The binder covers a largely hydrophobic surface of a bacterial BrnT family toxin, formed by exposed strands and bordered by acidic residues. It is an 89-residue minibinder that meets this surface mainly through its first two helices. All structures and binding effects described here are computed predictions, not laboratory measurements.

Target sequence: MVYQWNPNKAAANLRKHGIEFADAVFVFSDDLAITIPDERFDEERFITIGTDSIGRVLVVIYTLWGNEIRIIFARKATRHERHQYEEEL

Starting binder sequence: MNLAMQKFLISKAKKFLRFARKNPKADPEYMVKAFKIFVKLVSEAITASENAPNPDMEVLKELKEIRKELRKQLKVWEKKYAAWKKANQ

This is the structural model for those sequences.
Amino acid sequence: MVYQWNPNKAAANLRKHGIEFADAVFVFSDDLAITIPDERFDEERFITIGTDSIGRVLVVIYTLWGNEIRIIFARKATRHERHQYEEEL
Amino acid sequence: MNLAMQKFLISKAKKFLRFARKNPKADPEYMVKAFKIFVKLVSEAITASENAPNPDMEVLKELKEIRKELRKQLKVWEKKYAAWKKANQ
């Protein structure tokens, strides 16, 4: 699977949320992740809630672009979102 | 759409179906939109598989089975949405 992102968006996301997109990719390997569509936009976006390589529960927003996954946004999960994820365990 | 993306969509549709089962009181307007997105994407994956020179027939079968379940759940949630709208007039 190929992952891509806009470098300027990745830098802004790191400044604002403290999450590198390269680390956010690890949520896609989490078999227990929650995935839902993000219908708020005209383009088809998805939200995945899962763990990264160091055990943080992240919320990652992305789109499908051709045969690639383009990461748009990543942040730490809220307490409610983390609780929702942990119920999948 | 290549085989890797077809498998990705199967995995994410299954996770969304699980989410829907665990959240029967979710916002029905959101859920209808979300199921429509998945039906559309899985339908595109089926078309890509059927047009491929050497399709993976097990993946194609699974895509068709997932689309059937997604369509079934879409009808369930459309009824919930209609009932919700009527109750909140």

Each candidate is built from and compared with the reference, the best design so far, which is initially the starting binder. All mutations are in the binder.

Phe8Met+Leu9Val alters helix 1, where Phe8 lies among target Met1, Phe28, Tyr62, Leu64 and Ile69, and Leu9 touches target Leu64. The candidate underperforms severely in silico. It has no reliable placement on the target, possibly because the smaller side chains underfill this hydrophobic patch.

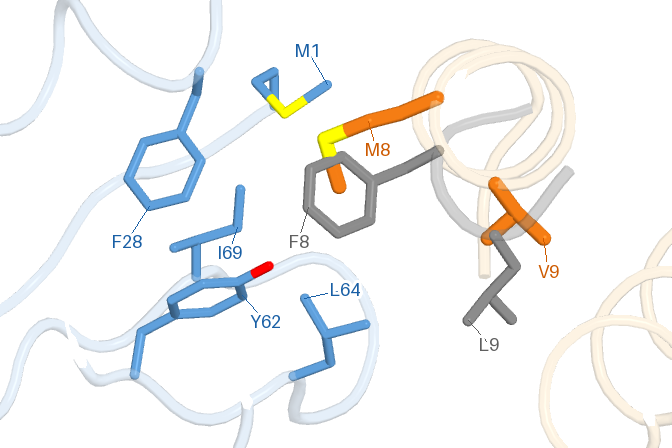
Phe8Met+Leu9Val, with old side chains in gray, new ones in orange, and target Met1, Phe28, Tyr62, Leu64 and Ile69 in blue. The close-ups each come from a single predicted structure, whose polar contacts are dashed; the text follows the consensus of the predictions, so the two can differ.

Phe16His+Phe38Ile replaces two rings flanking target Pro37: Phe16 in helix 1 also touches target Ile36, and Phe38 in helix 2 touches target Phe46. A large predicted loss follows, and the binding mode becomes uncertain. Proline packs well against aromatic faces, so a more polar ring and a branched aliphatic chain may enclose it poorly.

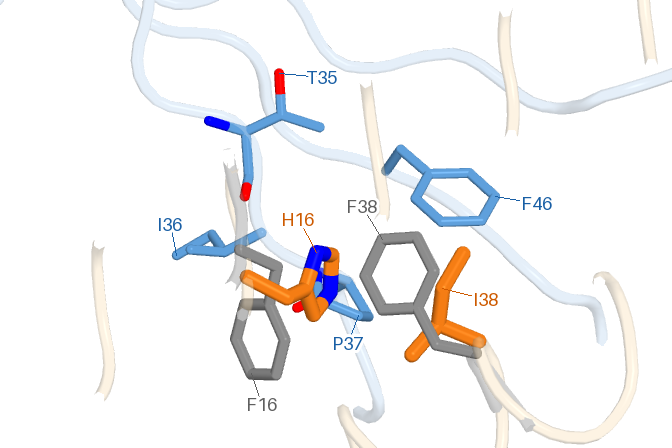
Phe16His+Phe38Ile, overlaid on the reference pose, near target Thr35, Ile36, Pro37 and Phe46.

Tyr30Glu changes a helix 2 residue that rests against target Ile36, Pro37 and Glu39 and hydrogen-bonds to the Pro37 backbone. The predicted loss is large. No dependable complex emerges, but glutamate plausibly sacrifices ring packing while bringing a like charge toward target Glu39.

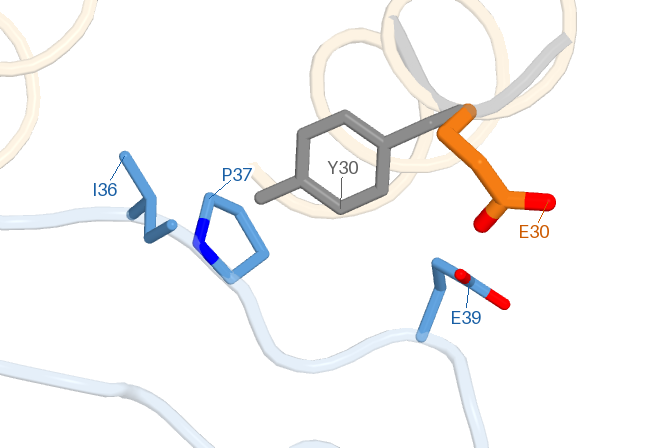
Tyr30Glu, overlaid on the reference pose, beside target Ile36, Pro37 and Glu39.

Met1Ser+Asn23Leu involves two loop positions: binder Met1 grazes target Asn67, and binder Asn23 has no persistent partner. This pair underperforms in silico and cannot be placed with confidence. The sparse original contacts do not explain why.

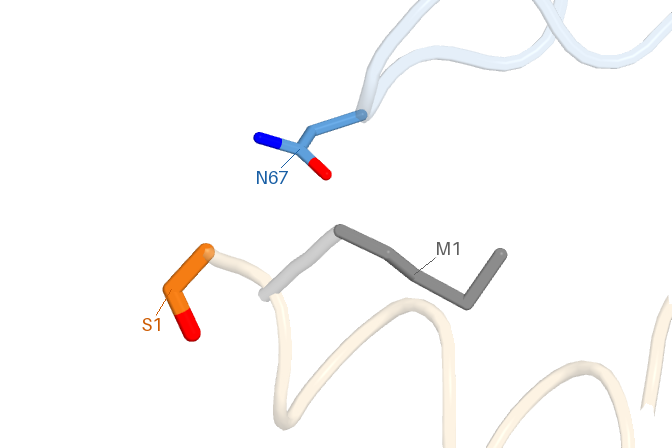
Met1Ser, overlaid on the reference pose, next to target Asn67.

Met5His replaces a helix 1 side chain lying across target Met1, Leu64, Asn67 and Glu68. The result is a predicted loss, with no well-defined complex. A rigid, polar imidazole may follow this surface less well than flexible methionine.

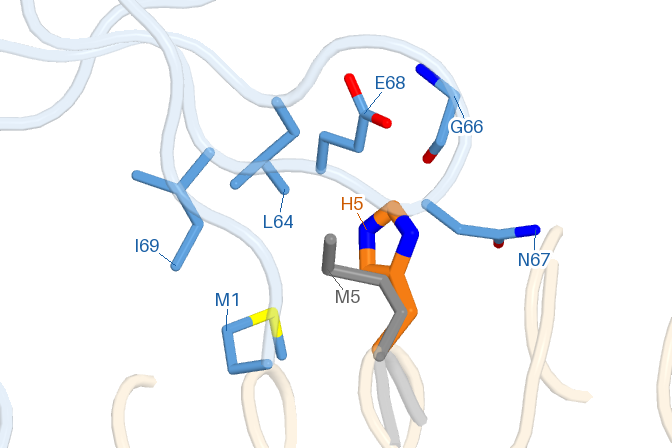
Met5His, overlaid on the reference pose, with target residues including Met1, Leu64, Asn67 and Glu68.

Tyr30Phe keeps the ring beside target Ile36, Pro37 and Glu39 but removes the hydroxyl able to bond to the target backbone. It underperforms in silico. Its placement is uncertain, though the hydrogen bond may help to position helix 2 in this background.

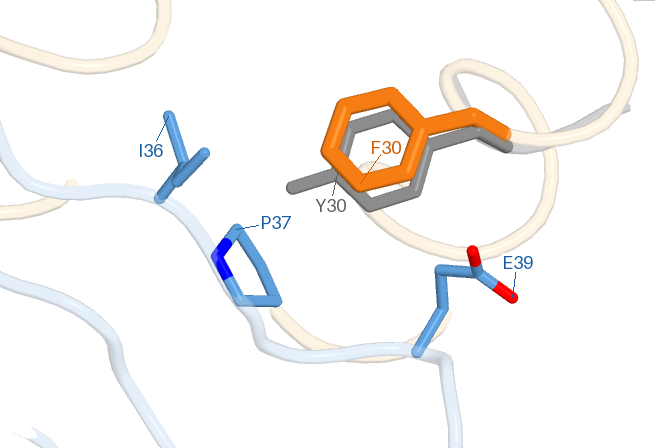
Tyr30Phe beside target Ile36, Pro37 and Glu39.

Lys40Arg exchanges the helix 2 residue that forms a salt bridge with target Glu44. The candidate outperforms the start in silico and becomes the reference. Arginine keeps the bridge, perhaps with better geometry through its broad guanidinium group. Elsewhere, binder Lys15 trades a hydrogen bond to the backbone of target Asp31 for packing against that residue.

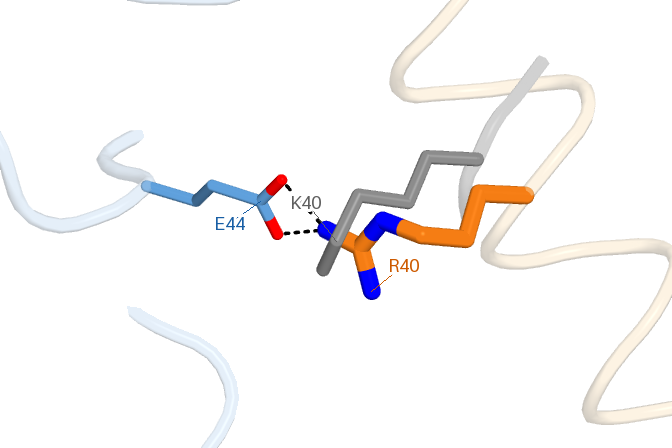
Lys40Arg with target Glu44.

Phe8Tyr adds a hydroxyl to the ring surrounded by target Met1, Phe28, Tyr62, Leu64 and Ile69. This brings a large predicted loss and leaves the binding mode unresolved. The hydrophobic site probably lacks either room or a polar partner for the hydroxyl.

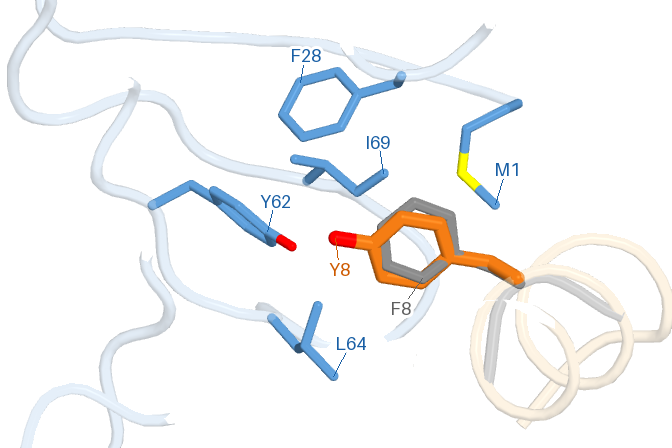
Phe8Tyr, overlaid on the reference pose, among target Met1, Phe28, Tyr62, Leu64 and Ile69.

Phe16His+Ala34Val changes two residues touching target Pro37, one from each interface helix, with Phe16 also reaching target Ile36. The pair underperforms heavily in silico, without a trustworthy placement. Added polarity at 16 or crowding at 34 could be responsible, but the effects cannot be separated.

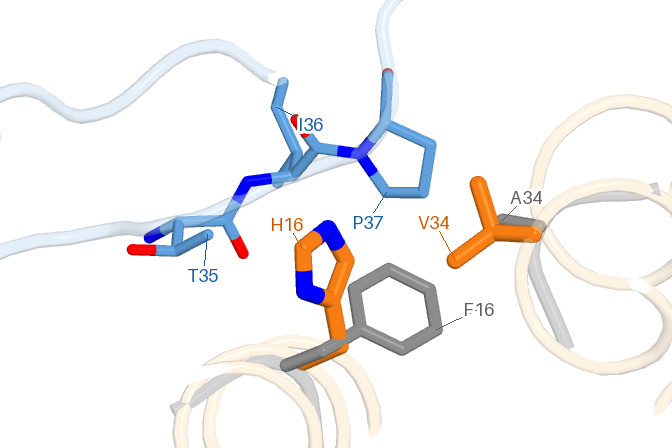
Phe16His+Ala34Val, overlaid on the reference pose, near target Thr35, Ile36 and Pro37.

Phe8Leu+Phe19Trp shrinks the side chain in the patch around target Phe28 and Tyr62, and enlarges another helix 1 residue that rests on target Ile36. The predicted loss is large, and the new contacts are uncertain. An underfilled site at 8, excess bulk at 19, or both may account for it.

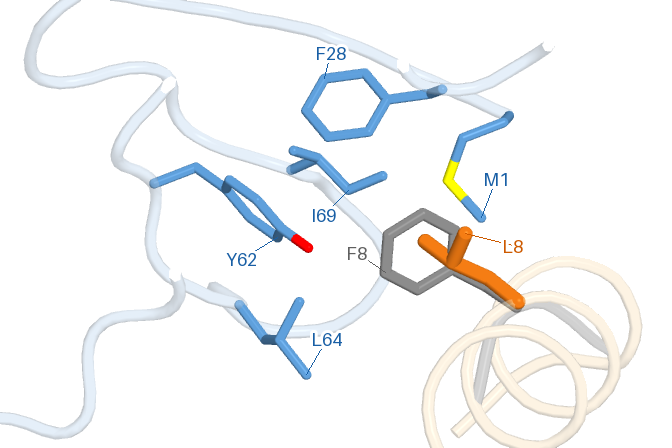
Phe8Leu, overlaid on the reference pose, among target Met1, Phe28, Tyr62, Leu64 and Ile69.

Arg18Glu reverses the charge of a helix 1 residue salt-bridged to target Glu88. A predicted loss results. Glu18 finds no lasting partner, and binder Lys15 loses its packing against target Asp31 and Ala33. Repulsion from the acidic border is a likely cause.

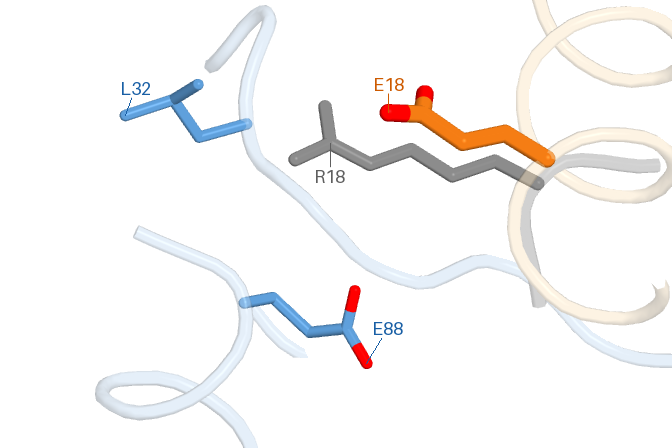
Arg18Glu with target Leu32 and Glu88.

Tyr30Trp+Arg71Lys replaces the tyrosine that touches target Pro37 and Glu39 and bonds to the Pro37 backbone, along with a helix 3 arginine lacking regular target contact. The candidate underperforms by a wide margin in silico and has no settled binding mode. The bulky indole is the likelier cause given its location, although neither mutation is tested alone.

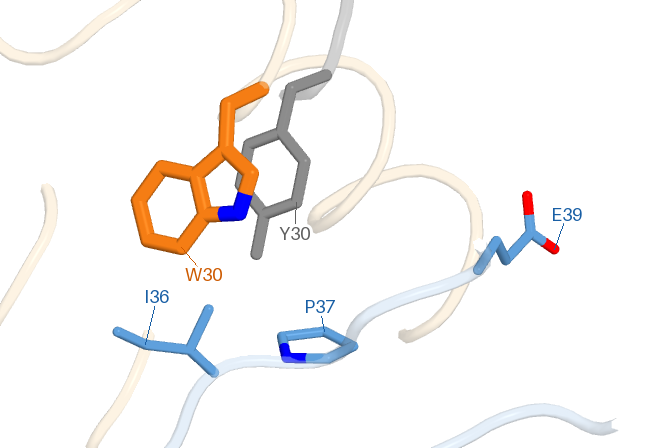
Tyr30Trp beside target Ile36, Pro37 and Glu39.

Leu9Ile+Lys22Arg alters both ends of the helix 1 face: in the reference, Leu9 only brushes target Leu64, while Lys22 forms a salt bridge with target Glu88. The predicted gain is large, and both mutations join Lys40Arg in the reference. Ile9 remains marginal, whereas Arg22 keeps the bridge, packs against target Glu88 and hydrogen-bonds to the backbone of target Glu87. Binder Ile37 and Leu41 also gain packing against target Pro37 and Leu64, respectively. The richer arginine contacts may help, but an indirect contribution from Ile9 is also possible.

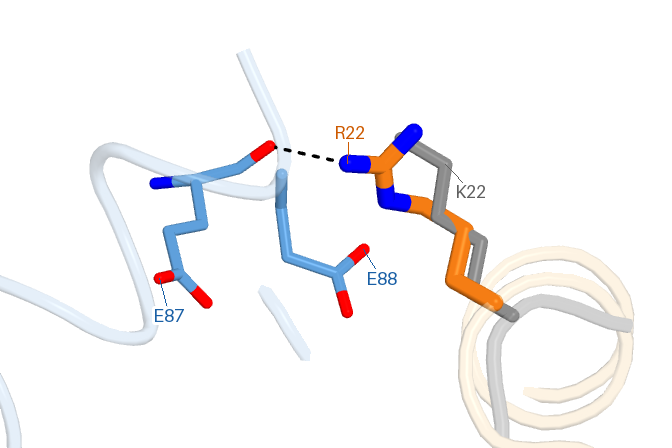
Lys22Arg with target Glu87 and Glu88.

Ala34Leu enlarges a small helix 2 residue that sits against target Pro37. It underperforms sharply in silico. Leucine reaches target Glu39 as well as Pro37, but binder Tyr30 loses its hydrogen bond and binder Ile37 leaves target Glu44. The extra volume seems to wedge its neighbors away from the target.

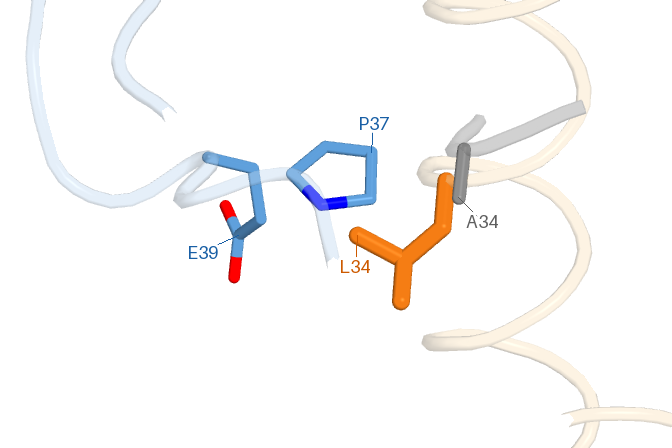
Ala34Leu beside target Pro37 and Glu39.

Lys12Met removes the charge from a helix 1 residue touching target Thr35. This candidate strongly outperforms the reference in silico and replaces it. Met12 retains that contact and adds target Phe46, Tyr62 and Leu64, suggesting that an uncharged chain can settle into a hydrophobic site unsuited to lysine. Binder Lys15 and Arg22 gain hydrogen bonds to the backbones of target Asp30 and Glu88, respectively, and Lys15 now touches target Thr35, although binder Arg18 loses its salt bridge.

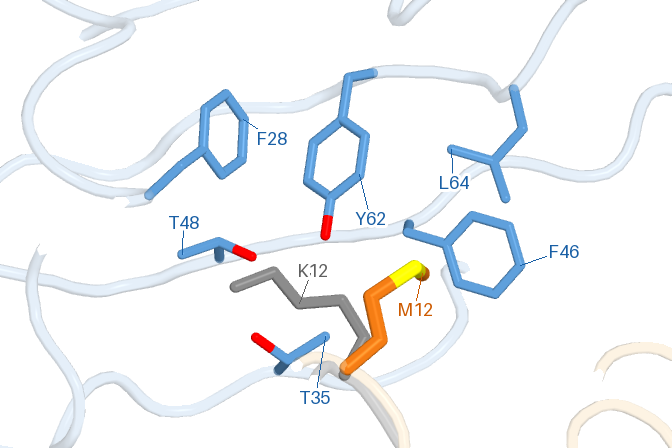
Lys12Met among target Phe28, Thr35, Phe46, Thr48, Tyr62 and Leu64.

Tyr30Phe is applied to this reference, in which Tyr30 bonds to the backbone of target Pro37 and touches target Glu39. The two designs perform about equally in silico, and tyrosine is retained. Phe30 lacks the hydrogen bond but contacts target Ile36 and Glu39. Given the earlier predicted loss from the same mutation, the hydroxyl may matter less once other contacts are reinforced.

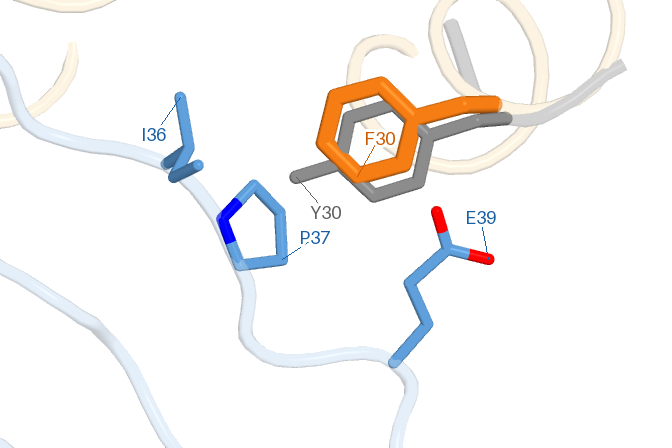
Tyr30Phe with target Ile36, Pro37 and Glu39.

The best design overall carries Leu9Ile+Lys12Met+Lys22Arg+Lys40Arg and shows a large predicted gain over the start, with a confidently modelled interface.

Final binder sequence: MNLAMQKFIISMAKKFLRFARRNPKADPEYMVKAFKIFVRLVSEAITASENAPNPDMEVLKELKEIRKELRKQLKVWEKKYAAWKKANQ

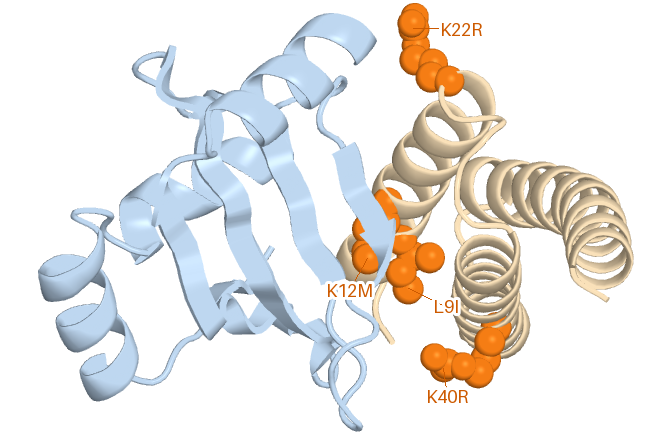
The final complex, with the target in pale blue, the binder in pale orange and the side chains changed by Leu9Ile+Lys12Met+Lys22Arg+Lys40Arg as orange spheres.

Against this target, the predictions favor a closely fitted hydrophobic center. On helix 1, this means phenylalanine at 8 for the patch around target Phe28, Tyr62 and Ile69, flanked by flexible, nonpolar methionines at 5 and 12. Along the target strand from Ile34 to Pro37, the favored design keeps binder Phe16, Phe19 and Phe38, although these are varied only in paired mutations. It also has a small residue at 34 and a six-membered aromatic ring at 30, where tyrosine is the safer choice. Binder Ile37 and Leu41 add aliphatic packing against target Phe46.

At the border, the predictions favor positive side chains: arginine at 40 for target Glu44, and at 18 and 22 for target Glu88, with Arg22 assessed only alongside Ile9. They disfavor acidic residues at 18 or 30, polar groups at 5, 8 or 12, and added bulk beside target Pro37.